# Substitutions in a minibinder designed against Lj965 prophage protein

Target, the bacterial Lj965 prophage protein: MSITQEEFKYLIGLKKEFKEKDEILLGPSPMTWSRDLNSLNSKDTFIVDFYRGSIEIKKYTFNKRHRTSIVMLRYDSQGRHTNPPGTDERSFDGPHVHIYREGFDAQWAFPISELSLAEDKNMEEVLRKIFNYCNIINYPVIKRSLF

Starting binder: QNLGHLDAEERRLFLAWDGRLVELAERAEREQGLPPDDWSGFTDAEKDELERLLDAFVNARVRRRQ

This is the structural model for those sequences.
């Protein structure tokens, strides 16, 4: 499943809000969750998946026959990754962010400076930067004290 | 457990990844005094293994939503 680079640019730029306003929890470990996002100006829908140490934003479409899901962005707080043939083939051993590129899905990773992150940021700050990059607004309180 | 929304396959895959990570982190702490978020105690092969385990989980999540 793929979209054009122009479609991705449109989708990443849409204003999005969490469908439910429950507090965003980051632990205790182990923790995963999935939260639905709605576009303010379209019928597009998205999902934020949190896996302790990894955060994904997905565009998805529910249609009459089946769901469609496209990974738009994936931040990994740790990990080893080498970009595939046909790209810069850059390798990472540490934090990195996958950003959708037409023809490569989310396999092309970039430095965390793409999210305006500096090293040593806590998980809450990372999440806020991801929300800003994806134009997610008015998000619920992120609860930090459980960790 | 904060994993209740995962189906059985997704839970199995997540726990394989998380369990392996915990095992490696505990070894690094025990043998080298490294904190759990410091992967410098893992070999390249172990880091590659962790990537494969996480990718399997993520791919299962993507498949279910398609």
């Amino acid at each position: 499943m793929s979209i054009t680079q122009e479609e991705f640019k449109y989708l990443i730029g849409l204003k999005k809000e969490f469908k439910e306003k429950d507090e965003i929890l980051l632990g205790p470990s182990p923790m995963t969750w999935s939260r639905d996002l709605n576009s303010l100006n379209s019928k597009d829908t998205f999902i934020v998946d949190f896996y302790r140490g990894s955060i994904e934003i997905k565009k998805y479409t529910f249609n009459k026959r089946h769901r469609t899901s496209i990974v738009m962005l994936r931040y990994d707080s740790q990990g080893r990754h080498t970009n595939p043939p046909g790209t810069d083939e850059r390798s990472f051993d540490g934090p990195h962010v996958h950003i959708y590129r037409e023809g490569f899905d989310a396999q092309w990773a970039f430095p965390i400076s793409e999210l305006s992150l500096a090293e040593d940021k806590n998980m809450e700050e990372v999440l806020r930067k991801i929300f800003n990059y994806c134009n997610i607004i008015n998000y619920p309180v992120i609860k930090r004290s459980l960790f | 457990q904060n994993l209740g929304h995962l189906d059985a396959e997704e839970r199995r895959l997540f726990l394989a990844w998380d369990g392996r990570l915990v095992e490696l982190a505990e070894r690094a702490e025990r043998e080298q005094g490294l904190p759990p978020d410091d992967w410098s105690g893992f070999t390249d092969a172990e880091k590659d293994e962790l990537e494969r385990l996480l990718d399997a989980f993520v791919n299962a999540r993507v498949r279910r939503r398609q």

All structures and binding outcomes described here were computed, and none was measured.

## 1. Variant H5D/L54K

H5D/L54K scored far below the starting design, which remained the incumbent. Binder loop residue His5 had hydrogen-bonded to target Thr32 and packed against it and Trp33, while Leu54, in binder helix 2, had only grazed target Ser54, Arg74 and Asp76. The variant could not be placed with confidence. Either new charge may have been costly to shield from water.

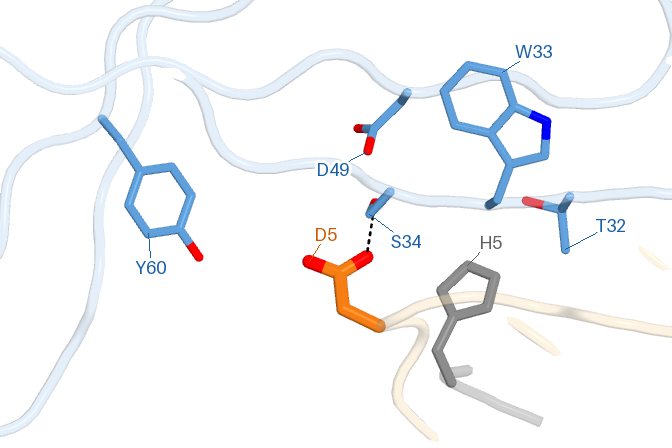
H5D near target Thr32 and Trp33, with the old side chain in gray, the new one in orange and target residues in blue. In every panel, a dashed line is a polar contact in that particular model; the text counts only contacts that most of the models share.

## 2. Variant N2Q/W17Y/D18W/R61L

Predicted binding was much weaker with N2Q/W17Y/D18W/R61L, and the variant was set aside. Binder Asn2 had hydrogen-bonded to the backbone of target Pro28 and Thr32 and rested on Met31. Trp17 and Asp18, in binder helix 1, had made only marginal contact. No reliable pose emerged, but a leucine side chain could not have preserved the hydrogen bond from binder Arg61 to target Ser34.

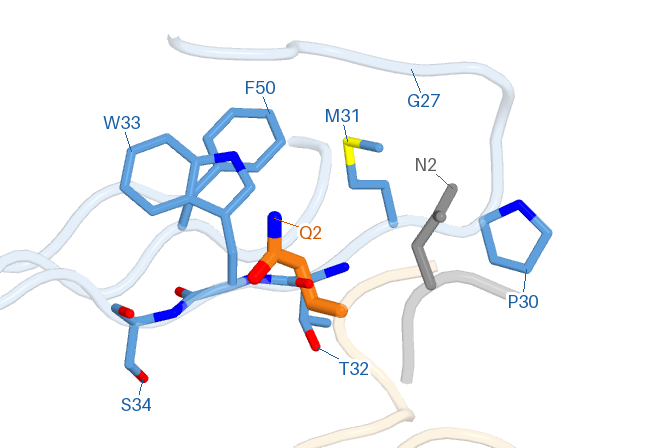
N2Q, overlaid on the earlier pose, near target Pro30, Met31 and Thr32.

## 3. Variant N2D/E51Y

N2D/E51Y was computed to be highly unfavorable and was not kept. Aspartate retained the shape of binder Asn2 but lacked its side-chain hydrogen-bond donor, which may have mattered beside the target backbone. In binder helix 2, a bulky ring replaced Glu51, which had packed against and hydrogen-bonded to target His81. The resulting complex was too uncertain for new contacts to be assigned.

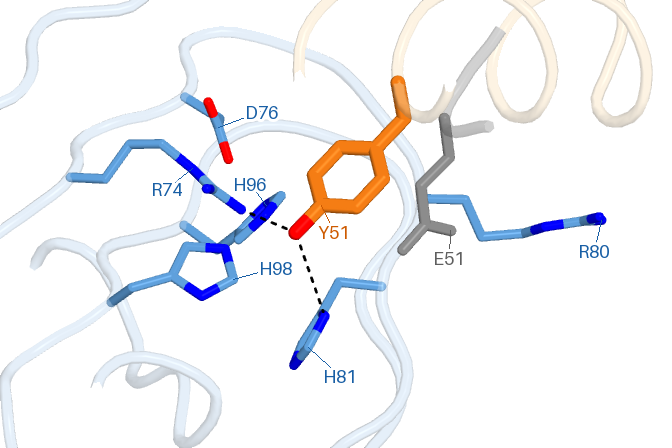
E51Y near target Arg74, Arg80 and His81.

## 4. Variant L6N/D18F

By the model, L6N/D18F was far less likely to bind, so the incumbent stood. Binder Leu6, in the N-terminal loop, had only brushed target Thr32, and binder Asp18 had been similarly peripheral to target Pro30. These slight contacts did not explain why the variant lacked a dependable pose.

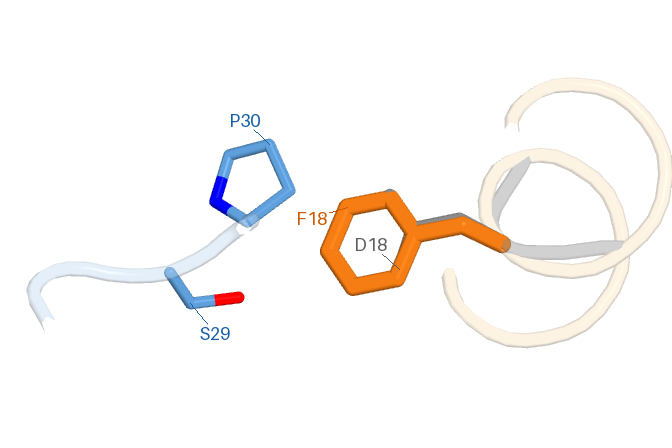
D18F, overlaid on the earlier pose, near target Ser29 and Pro30.

## 5. Variant N2L/F14Y/F57Y/R65F

With N2L/F14Y/F57Y/R65F, predicted affinity decreased sharply, and the substitutions were dropped. Binder Phe14 had packed on target Pro30 and Thr32, and binder Phe57 on target Tyr51; both rings gained a hydroxyl that may have been awkward to accommodate. The variant also removed the polar side chain of binder Asn2 and the salt bridge from binder Arg65 to target Asp49. No trustworthy pose was obtained.

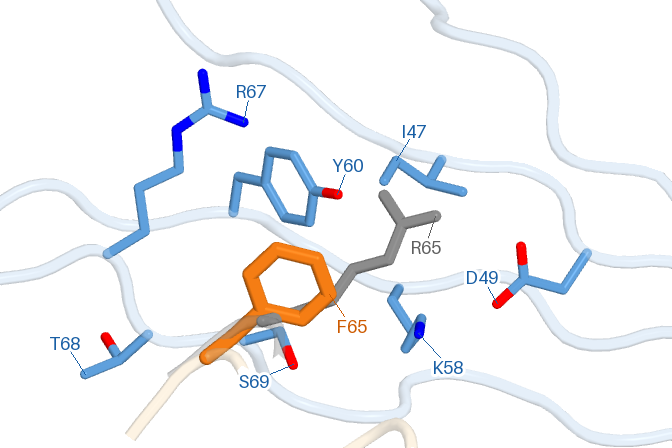
R65F near target Ile47, Asp49 and Lys58.

## 6. Variant L6V/D44Y

L6V/D44Y scored well below the incumbent and was discarded. Binder Leu6 had contributed little contact, whereas Asp44, in binder helix 2, had formed a salt bridge with target Arg80 while lying near the like-charged target Asp93. The variant's placement was uncertain. Losing the salt bridge may have outweighed any relief of repulsion, although the valine could also have contributed.

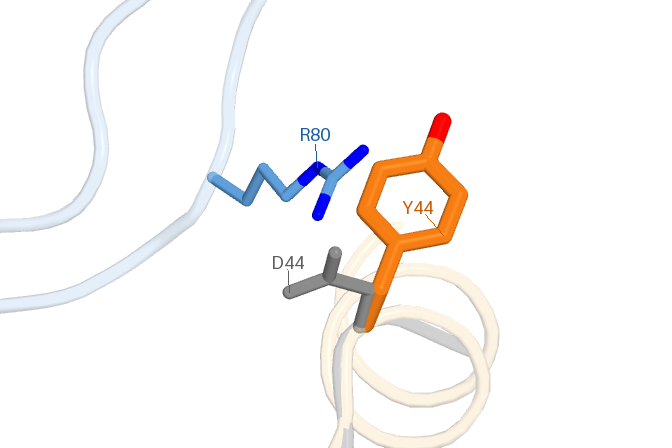
D44Y, overlaid on the earlier pose, beside target Arg80.

## 7. Variant H5N/R65T

Predicted binding was stronger with H5N/R65T, which became the incumbent. Binder Asn5 kept the histidine's hydrogen bond to target Thr32 and its packing on Thr32 and Trp33, suggesting that a smaller, neutral polar group sufficed. Near the binder's C terminus, Arg65 had packed on target Ile47 and paired with Asp49, but had also approached the positive Lys58. Binder Thr65 instead packed against and hydrogen-bonded to the target's own Arg65, and its backbone bonded to target Thr68.

Elsewhere, binder Leu3, Leu6 and Phe14 gained packing on target Pro30, Thr32 and Arg52, respectively, and binder Asp44 no longer lay close to target Asp93. Reduced repulsion and closer packing may both have helped, but neither substitution was tested alone.

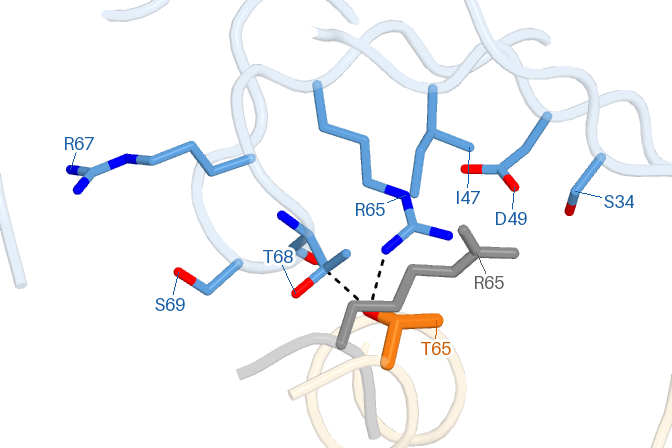
R65T near target Ile47, Asp49, Arg65 and Thr68.

## 8. Variant E51N/V58I

E51N/V58I caused a large decrease in predicted affinity and was not carried forward. In the incumbent, binder Glu51 had rested on target Arg80, and binder Val58 on target Tyr51. Asparagine removed a negative charge from beside a basic patch, while the larger isoleucine may have crowded the tyrosine. Without a credible pose, both explanations remained tentative.

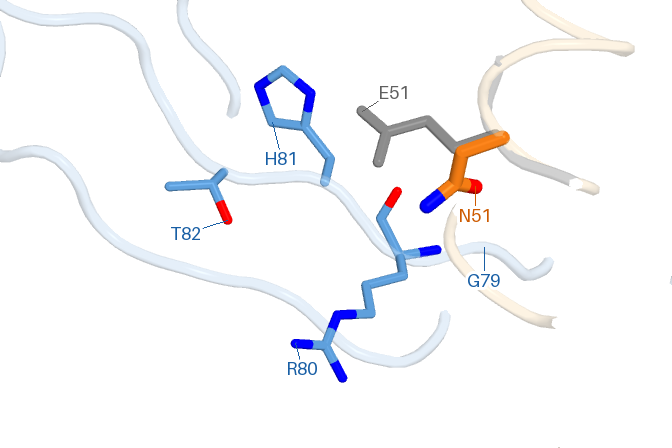
E51N, overlaid on the earlier pose, near target Gly79, Arg80 and His81.

## 9. Variant W39F/L54F

W39F/L54F was computed to be favorable and replaced the incumbent. In the loop between the binder's helices, Trp39 had packed on target Lys59, Gln78 and Gly79, whereas the smaller Phe39 retained only Gln78. Binder Leu54 had barely reached target Lys59, Thr61, Arg74 and Asp76, but Phe54 packed against target Tyr51 and Thr61. The ring plausibly filled a loosely occupied space, although its effect could not be separated from that of W39F.

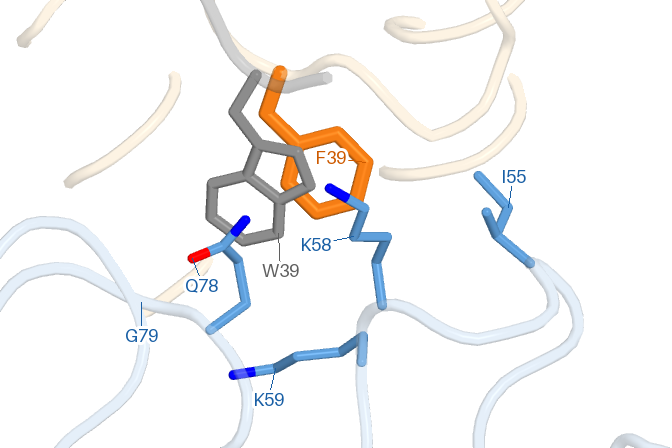
W39F near target Lys59, Gln78 and Gly79.

## 10. Variant W17F/V22I

W17F/V22I was less likely to bind, by the model, and the incumbent was retained. In binder helix 1, Trp17 had packed on target Gly53 and Lys59, while Phe17 touched only Lys59. Binder Ile22 kept the valine's contact with target Ile55 and added Ser54. Binder Phe39 and Phe54 also gained packing on target Ile55 and Lys59, respectively. The added contacts brought no net benefit, perhaps because the larger tryptophan ring better covered target Gly53.

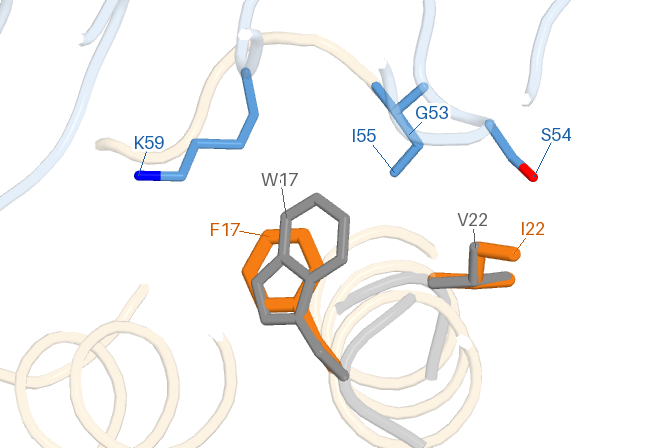
V22I and W17F near target Gly53, Ser54, Ile55 and Lys59.

## 11. Variant L3E/F14L/L21Q/E51M

L3E/F14L/L21Q/E51M scored far below the incumbent and was rejected. Binder Leu3 had lain along target Pro30, Met31 and Thr32, binder Phe14 against target Pro30, Thr32 and Arg52, and binder Leu21 against target Ile55. Making these side chains polar or smaller probably eroded hydrophobic packing. Binder Glu51, beside target Gly79 and Arg80, also lost its charge. The model found no convincing arrangement for the complex.

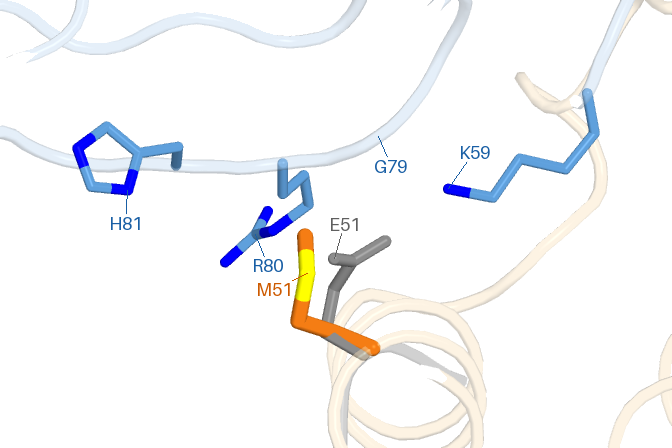
E51M, overlaid on the earlier pose, near target Lys59, Gly79 and Arg80.

## 12. Variant F39Q/D44K/F54E/V62Y

For F39Q/D44K/F54E/V62Y, predicted binding was far weaker, leaving the incumbent unchanged. The binder lost the rings of Phe39, which had packed on target Gln78, and Phe54, which had packed on target Tyr51 and Thr61. Lysine at binder position 44 would be expected to repel target Arg80, the aspartate's former partner. Binder Val62 had only skimmed target Arg65, Thr68 and Ser69, and the pose was too uncertain to show what tyrosine did there.

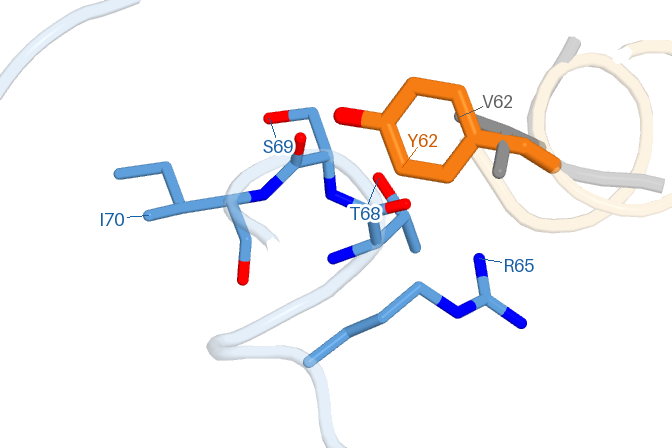
V62Y, overlaid on the earlier pose, near target Arg65, Thr68 and Ser69.

## 13. Variant E51T/F57W

E51T/F57W was computed to be strongly unfavorable and was not adopted. Binder Glu51 had packed on target Gly79 and Arg80; threonine was shorter, uncharged and less suited to a helix. Tryptophan may have been too large for the place binder Phe57 had occupied against target Tyr51. The modelled complex was not reliable enough to distinguish these possibilities.

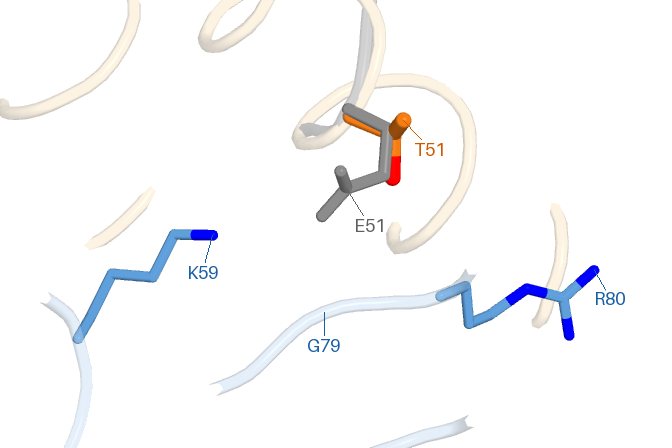
E51T, overlaid on the earlier pose, near target Lys59, Gly79 and Arg80.

## 14. Variant D18S/F39M/D48R/Q66M

Predicted affinity decreased greatly with D18S/F39M/D48R/Q66M, and the incumbent stayed. Binder Asp18 had by then come to pack on target Gly53 and Ser54 and to hydrogen-bond with Ser54, including its backbone. Binder Phe39 and Gln66 had touched target Gln78 and Ser69, respectively. No confident placement was found. Reversing the charge of binder Asp48, which had formed a salt bridge with target Arg80, was one plausible cause.

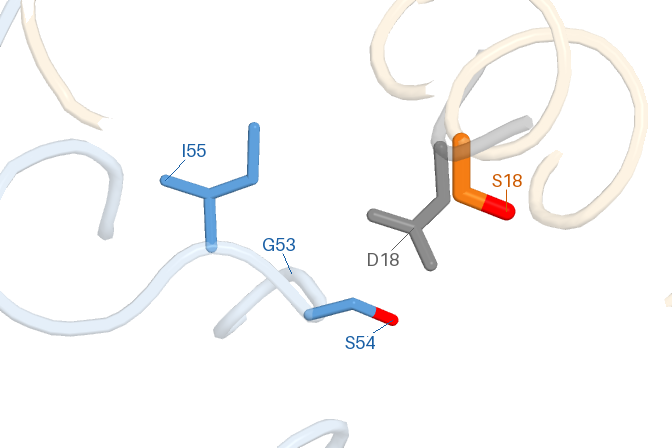
D18S, overlaid on the earlier pose, near target Gly53, Ser54 and Ile55.

## 15. Variant Q1S/N2T/D7N/E23A

Q1S/N2T/D7N/E23A scored above the incumbent and took its place. Like Asn2, binder Thr2 packed on target Met31, hydrogen-bonded to the Pro30 backbone and paired backbone to backbone with Thr32. It exchanged a hydrogen bond to the backbone of target Pro28 for packing on that residue. Threonine's branched side chain favors extended conformations and may have suited this strand-like pairing. Binder positions 1, 7 and 23 made no persistent target contact before or after, but indirect effects, including the removal of negative charge, could not be excluded.

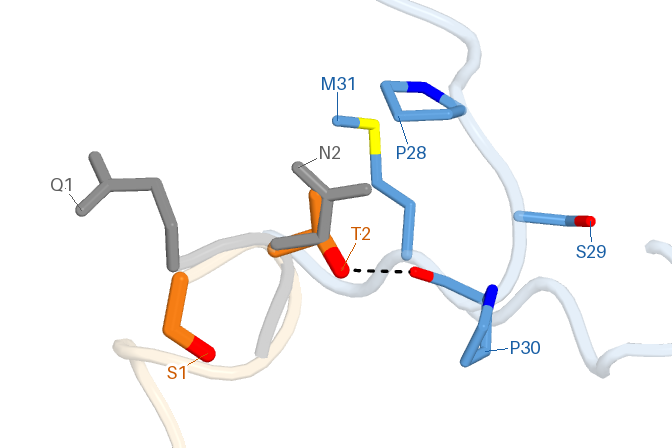
N2T and Q1S near target Pro28, Pro30 and Met31.

## 16. Variant L6M/K47H/E51K/F57W

The model rated L6M/K47H/E51K/F57W much less likely to bind, and it was not retained. Binder Lys47 had formed a salt bridge with target Asp93, and binder Glu51 now had one with target Lys59. A mostly neutral histidine would be expected to weaken the first, and lysine to turn the second into repulsion. The packing of binder Leu6 on target Thr32 and binder Phe57 on target Tyr51 may also have suffered. The variant had no well-defined pose.

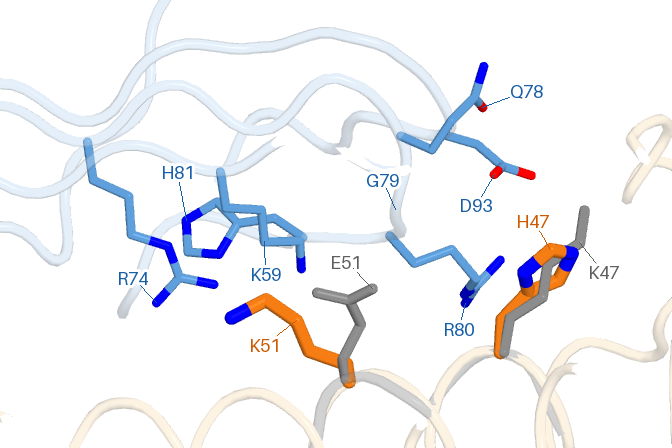
E51K and K47H, overlaid on the earlier pose, near target Lys59, Arg80 and Asp93.

## 17. Variant D44E/F57Y

D44E/F57Y gave much weaker predicted binding and did not displace the incumbent. Glutamate preserved the charge with which binder Asp44 had engaged target Arg80 but lengthened its reach. Tyrosine added only a hydroxyl to binder Phe57, which had packed on target Tyr51. That such conservative substitutions left no reliable pose suggested strict geometric requirements at one or both positions.

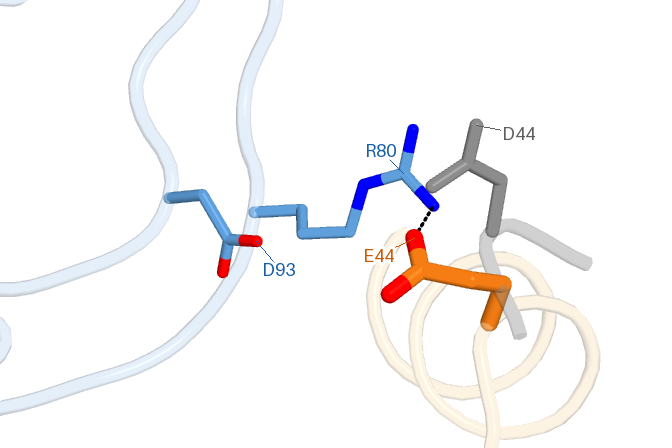
D44E near target Arg80 and Asp93.

## Final design and what the predictions favored

The best design was variant 15, which carried Q1S/N2T/H5N/D7N/E23A/W39F/L54F/R65T. It scored far above the starting binder, and its interface was predicted with confidence.

Final binder: STLGNLNAEERRLFLAWDGRLVALAERAEREQGLPPDDFSGFTDAEKDELERLFDAFVNARVRRTQ

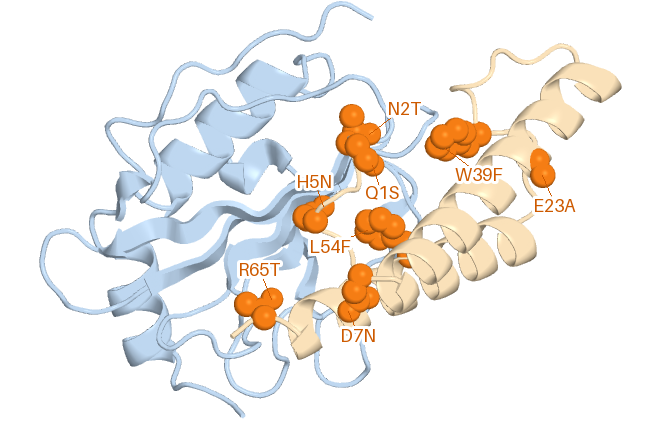
The final complex, with the target in pale blue, the binder in pale orange and side chains differing from the start as orange spheres.

Along target Pro28 to Trp33, the predictions favored an N-terminal binder loop with small, neutral polar residues, Thr2 and Asn5, supported by hydrophobic Leu3, Leu6 and Phe14. Binder helix 1 covered target Gly53 to Ile55 with aromatic Trp17, hydrogen-bonding Asp18 and aliphatic Leu21 and Val22. Around target Tyr51, the favored arrangement was a cluster of binder Phe54, Phe57 and Val58, with binder Arg61 packing alongside and bonding to target Ser34. At the edges, binder Phe39 met target Gln78, and the small, uncharged Thr65 ended up against target Ile47.

The target's charged patch was matched by complementary charges on binder helix 2: Asp44 and Asp48 for target Arg80, Glu51 for target Lys59, Asp55 for target Arg74, and Lys47 for target Asp93.

Because substitutions were always combined, evidence about any single position was indirect. Every variant that altered binder Leu6, Asp18, Asp44, Glu51 or Phe57 nevertheless scored far lower, as did those placing a charge at binder position 54. The predictions therefore favored keeping those residues and avoiding charge reversals on helix 2, polar replacements of the hydrophobic contacts, and any enlargement of binder Phe57.